Nanobody substitutions against a Flexivirga pyridoxamine 5'-phosphate oxidase family protein

The target is a pyridoxamine 5'-phosphate oxidase family protein from Flexivirga.

Target sequence: MSDLSEATAKALAKSKVAWLVLPDEQTVPVWYAAATDAALIVGGPGEQSVPELPPAIRVILRDKDTRAAVGPVDAWPVRLQPGTEPWEDAATALLAARQNNPPGGLREHWAAECTLWSIDLTGPHETDDEAQTVSS

Starting nanobody, numbered sequentially rather than by an antibody scheme: QVQLVESGGGLVQAGGSLRLSCAASGSIFGLDLVGWYRQAPGKQRELVAAIISPGMTRYADSVKGRFTLSRDNAKNTVYLQMNSLKPEDTAVYYCNVDFRPEYWGQGTQVTVSS

All structures and binding outcomes here are computed predictions, not measurements.

Trial 1. When L33Q is introduced into CDR1, the predicted complex with the target is weaker. Binder L33 rests against target V17 and R62, whereas the glutamine variant cannot be placed reliably. A polar amide may be a poor partner for the valine and the hydrocarbon stem of the arginine. The starting sequence remains the working design.

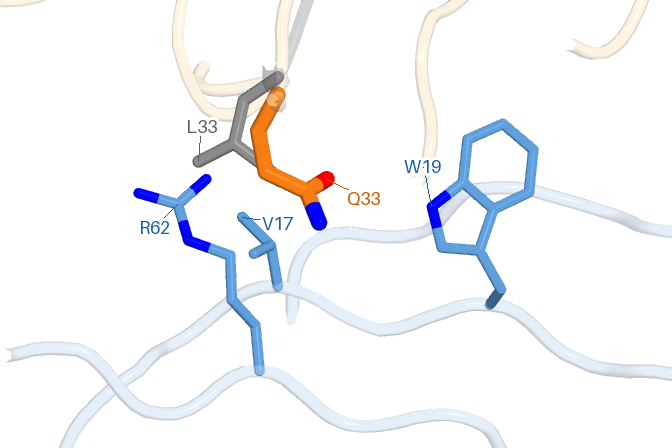
L33Q beside target V17, W19 and R62, with the old side chain gray, the new one orange and target residues blue. These views use one predicted model apiece and draw its polar contacts as dashes; the discussion ignores those that don't recur across predictions.

Trial 2. Consider L31T and L33A in CDR1 with I52L in CDR2, which together improve predicted binding. Position 31, previously without a stable partner, now hydrogen-bonds through its backbone to target R62 and lies against R67. A33 only grazes target V17 and R62, while L52 keeps the contact with W19 and adds V17 and A18. Binder M56 and R58 also reach W19, although A50 leaves it and D32 loses its salt bridge to R62. The smaller residue at 33 may let its neighbors settle differently, but no single substitution can be credited. All three enter the working design.

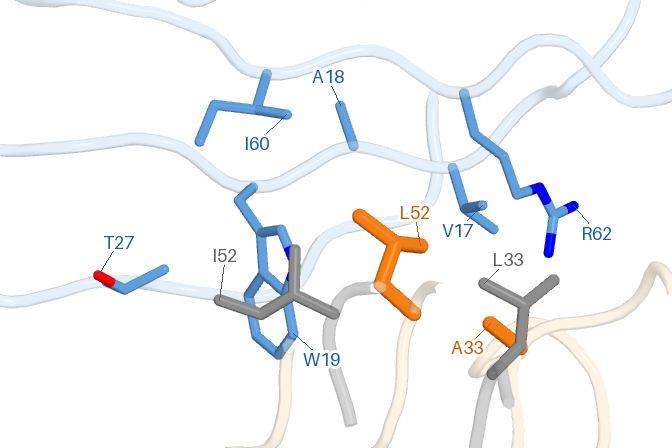
I52L and L33A with target V17, A18, W19 and R62.

Trial 3. The CDR2 substitution L52F has this predicted consequence for complex formation: little difference. Phenylalanine retains target V17, A18 and W19, extends to I60, L61 and R62, and forms a backbone hydrogen bond to R62. The broader contact brings no evident advantage, and L52 stays.

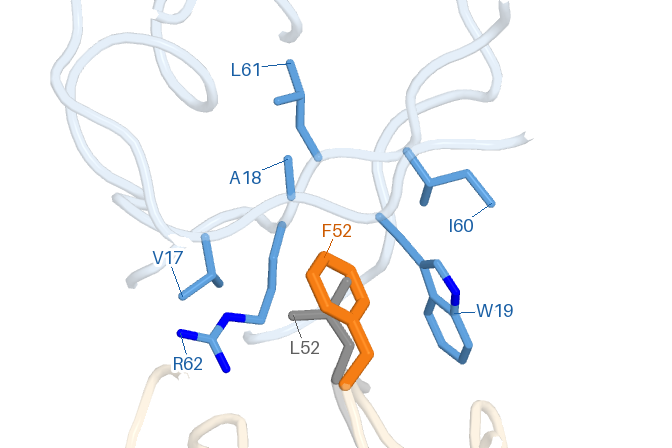
L52F among target V17, A18, W19, I60, L61 and R62.

Trial 4. It is through L52E that the binder is next modified, and its predicted affinity rises. Glutamate gives up target V17 and A18 but lies against W19 and R62, hydrogen-bonding to the first and forming a salt bridge with the second. Elsewhere, binder R58 gains a hydrogen bond to target Q26, and T31 loses its bond to R62. Since added bulk did not help, the site probably rewards a carboxylate that can pair with both the indole NH and the arginine. E52 is carried forward.

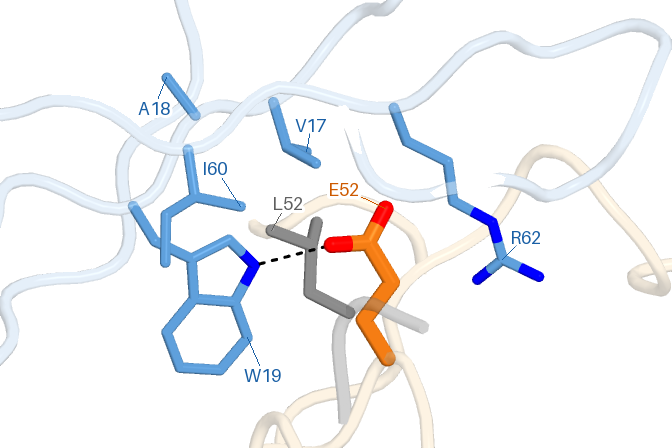
L52E with target V17, W19, I60 and R62.

Trial 5. When F99L is introduced into CDR3, the modelled complex is far weaker. Binder F99 covers a nonpolar patch formed by target V17, P29 and V30, and with leucine no dependable binding arrangement emerges. In this version of the binder, the larger ring may be needed to hold the loop against the patch. The working design keeps F99.

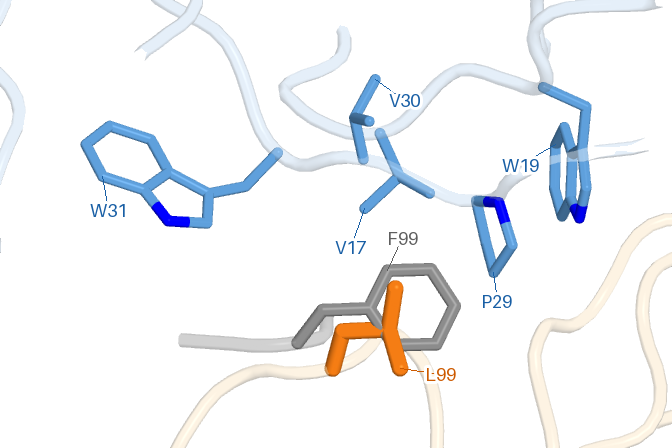
F99L near target V17, P29 and V30.

Trial 6. Consider R58F in CDR2, which is predicted to improve binding. Arginine lies along target W19, Q26 and P29 and hydrogen-bonds to Q26 and the backbone of T27. Phenylalanine keeps only the contacts with W19 and P29. A rigid aromatic ring plausibly suits tryptophan and proline better than a flexible, charged chain does, enough to outweigh the lost hydrogen bonds. F58 joins the working design.

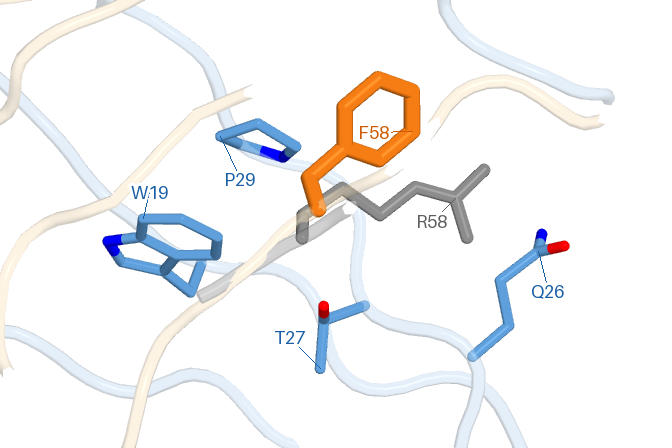
R58F with target W19, Q26, T27 and P29.

Trial 7. For D98H with P101L, both in CDR3, the predicted consequence for complex formation is a large loss. Position 98 exchanges target V17 for K16 and W31, while position 101 keeps W31 but loses target R98. The binder shifts on the target, separating A33 from V17 and F99 from P29, and breaking the hydrogen bond from R100 to the backbone of A97. Removing the acid, the loop-stiffening proline or both may unsettle CDR3. Neither substitution is kept.

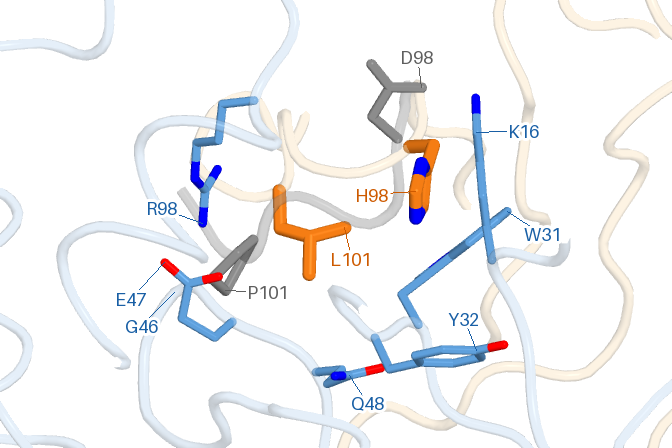
D98H and P101L near target K16, W31 and R98, with the old binder laid onto the new pose.

Trial 8. The binder is modified through D32I and A33W in CDR1 and E52K in CDR2, and its computed affinity falls sharply. In the working design, D32 and E52 form salt bridges with target K64 and R62, respectively, and A33 touches V17. The variant has no trustworthy placement to compare. Lysine may be repelled by R62, and tryptophan may crowd the space beside V17, but these effects cannot be separated from the loss of D32. All three are discarded.

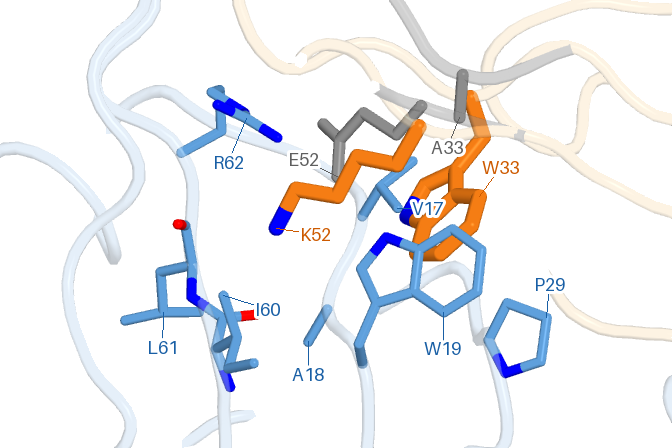
E52K and A33W near target V17, W19 and R62, with the variant laid onto the earlier design's pose.

Trial 9. When F99L is introduced into the present working design, the predicted complex is tighter. Here F99 touches target V17 and P29, and leucine keeps both while adding V30. Binder F58 also gains target V28, and D98 gains K16. The same substitution fared far worse in trial 5, and the only sequence difference between the two backgrounds is R58F. Positions 58 and 99 both meet target P29, so the ring at 58 may supply support that lets a smaller residue fit at 99. L99 is adopted.

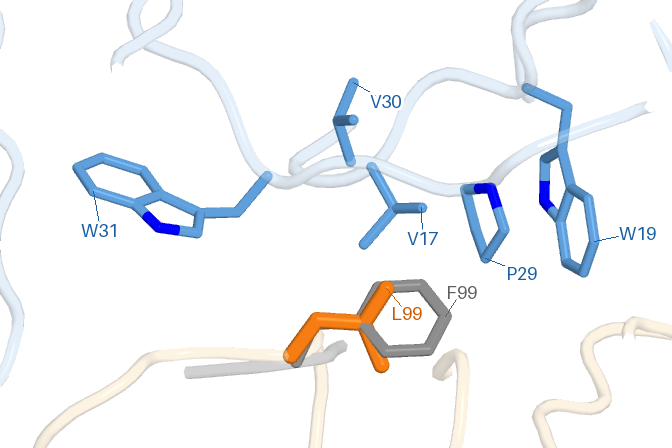
F99L with target V17, W19, P29, V30 and W31.

Trial 10. Consider I28S, M56W and D98S, one in each CDR, which together greatly worsen predicted binding. Position 28 has no lasting target contact before or after. W56 keeps the methionine's contacts with target W19 and I60 and adds R62 and A69. S98 retains target K16 but loses V17, while binder D32 gains a salt bridge to K16. These contacts do not explain so large a decline, though removal of D98 is shared with trial 7. The working design is unchanged.

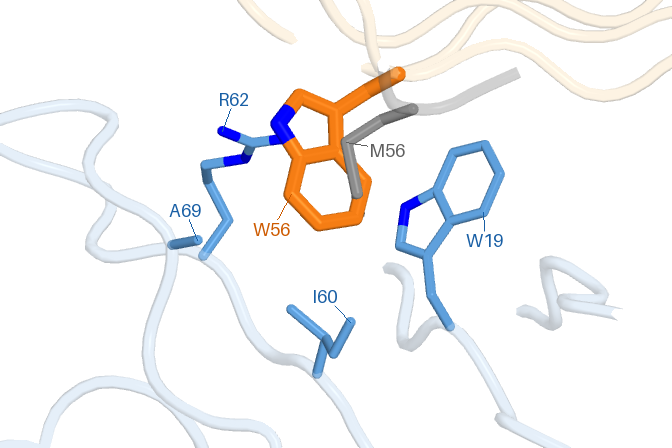
M56W with target W19, I60, R62 and A69.

Trial 11. G30A and D32S in CDR1, with L99M in CDR3, have this computed consequence for complex formation: essentially no difference. Alanine, like glycine, only brushes target R67, and methionine covers the same V17, P29 and V30 as leucine. S32 gives up the salt bridge to target K64, which suggests that this bridge is dispensable here, unless the other substitutions offset its loss. None is carried forward.

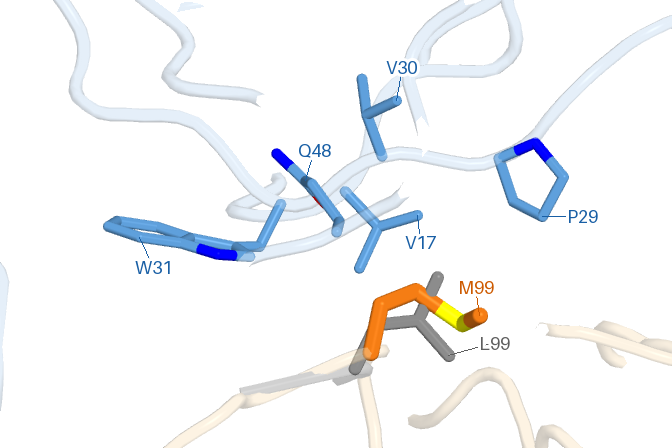
L99M near target V17, P29 and V30.

Trial 12. It is through G30D in CDR1 and E102D in CDR3 that the binder is modified, and its predicted affinity rises. G30 only skims target R67, whereas D30 makes a backbone hydrogen bond to K64. E102 scarcely reaches target N100, but the shorter D102 settles against target R98 and Q99, forming a salt bridge with R98 and backbone-mediated hydrogen bonds with Q99 and N100. Binder F29 and D32 gain hydrogen bonds to target R67 and K16, respectively, while T31, A33 and E52 lose some packing. Aspartate at 102 may hold its charge at a better distance, although either loop could account for the gain. Both substitutions enter the working design.

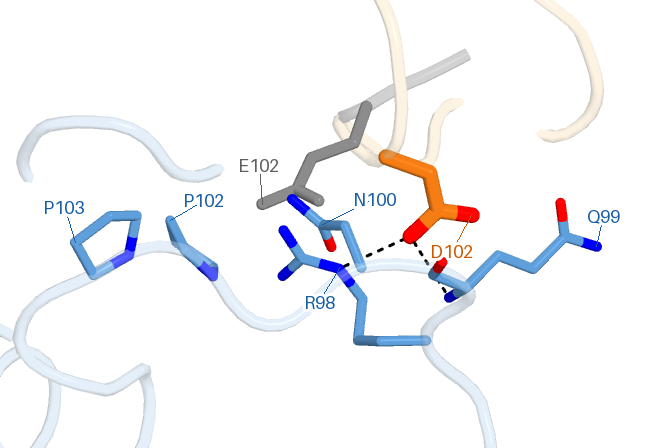
E102D with target R98, Q99 and N100.

Trial 13. When D98G is introduced into CDR3, the modelled complex is weaker. Binder D98 now lies against target K16 and forms a salt bridge with it, whereas glycine makes only glancing contact with V17 and W31. CDR1 rearranges too: D30 gains a salt bridge to target R67, and T31 and A33 recover packing, but hydrogen bonds from F29, D30 and D32 disappear. The pairing with K16 may therefore help position both loops. D98 stays.

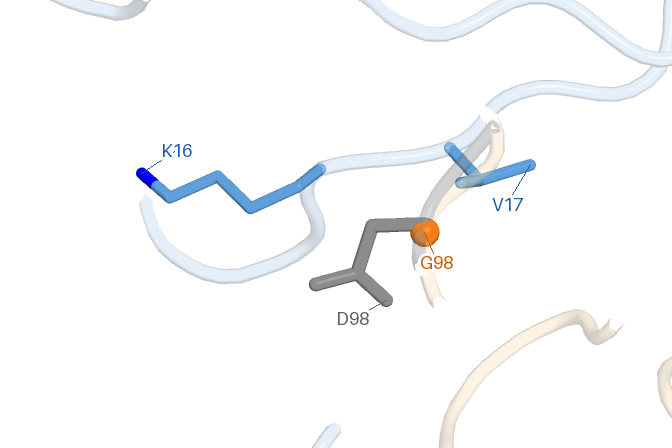
D98G beside target K16 and V17.

Trial 14. Consider D98W, which is expected to worsen binding. Tryptophan still touches target K16 but cannot pair with its charge. The same CDR1 hydrogen bonds are lost, despite added packing by binder A33 and E52 and a new bond from R100 to the backbone of target Y32. With both a tiny and a bulky replacement falling short, the carboxylate seems to matter more than size. The working design again keeps D98.

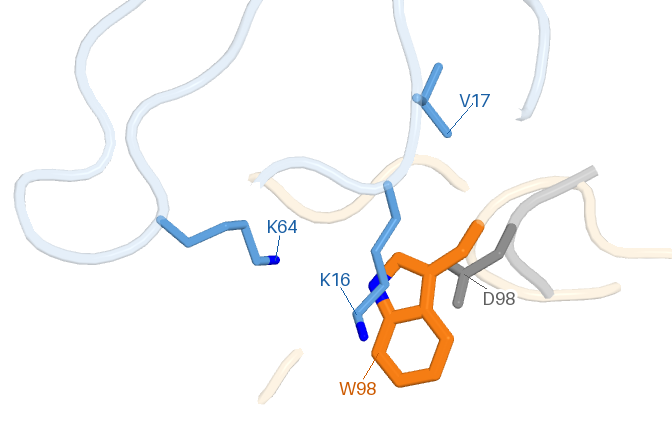
D98W with target K16, V17 and K64.

Trial 15. For F58Y with Y59I, both in CDR2, the predicted consequence for complex formation is no appreciable change. Y58 meets target W19, Q26, V28 and P29 just as phenylalanine does. I59 preserves the hydrogen bond to Q26, presumably because it comes from the binder's backbone. Binder D30 loses its bond to target K64 without evident net cost. Neither substitution is retained.

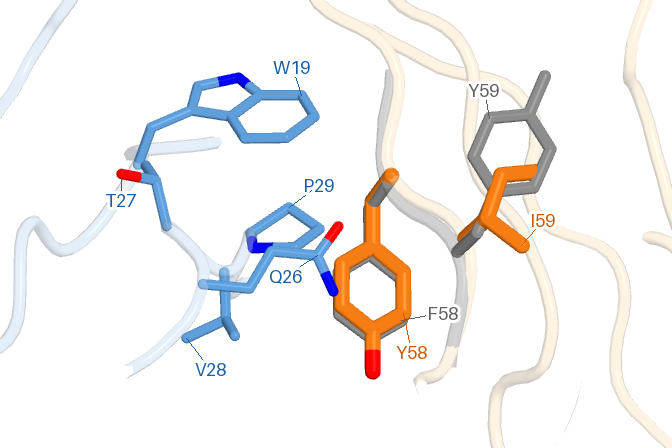
F58Y and Y59I with target W19, Q26, V28 and P29.

The best design overall is that of trial 12, which is predicted to bind far better than the start. It carries G30D, L31T, L33A, I52E, R58F, F99L and E102D.

Final sequence: QVQLVESGGGLVQAGGSLRLSCAASGSIFDTDAVGWYRQAPGKQRELVAAIESPGMTFYADSVKGRFTLSRDNAKNTVYLQMNSLKPEDTAVYYCNVDLRPDYWGQGTQVTVSS

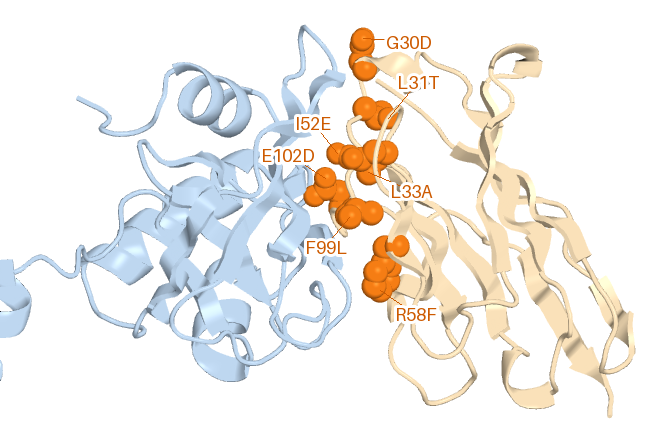
The whole final complex, with the target pale blue, the binder pale orange and side chains that differ from the start as orange spheres.

The predictions favor a binder that covers the target's nonpolar patch at V17, W19 and P29 and offers acids to the basic residues around it. On the patch, they favor an aromatic ring at binder position 58 and, once F58 is present, leucine at 99. Tyrosine at 58 and methionine at 99 appear tolerated, though each was tried only in combination. Around the patch, the clearest preferences are glutamate at 52, facing target W19 and R62, and aspartate at 98, facing K16. Aspartates at 30 and 102 are favored as a pair, the latter within a binder segment, R100 to Y103, that engages target W31 and A97 to N100.

The predictions disfavor removing the acid at 98, placing glutamine at 33, and using leucine at 99 while arginine occupies 58. Lysine at 52, isoleucine at 32, tryptophan at 33 or 56, and loss of P101 are suspect, but only as members of unfavorable combinations. On this surface, matching charge and side-chain character appears to do more for predicted binding than simply touching more of the target.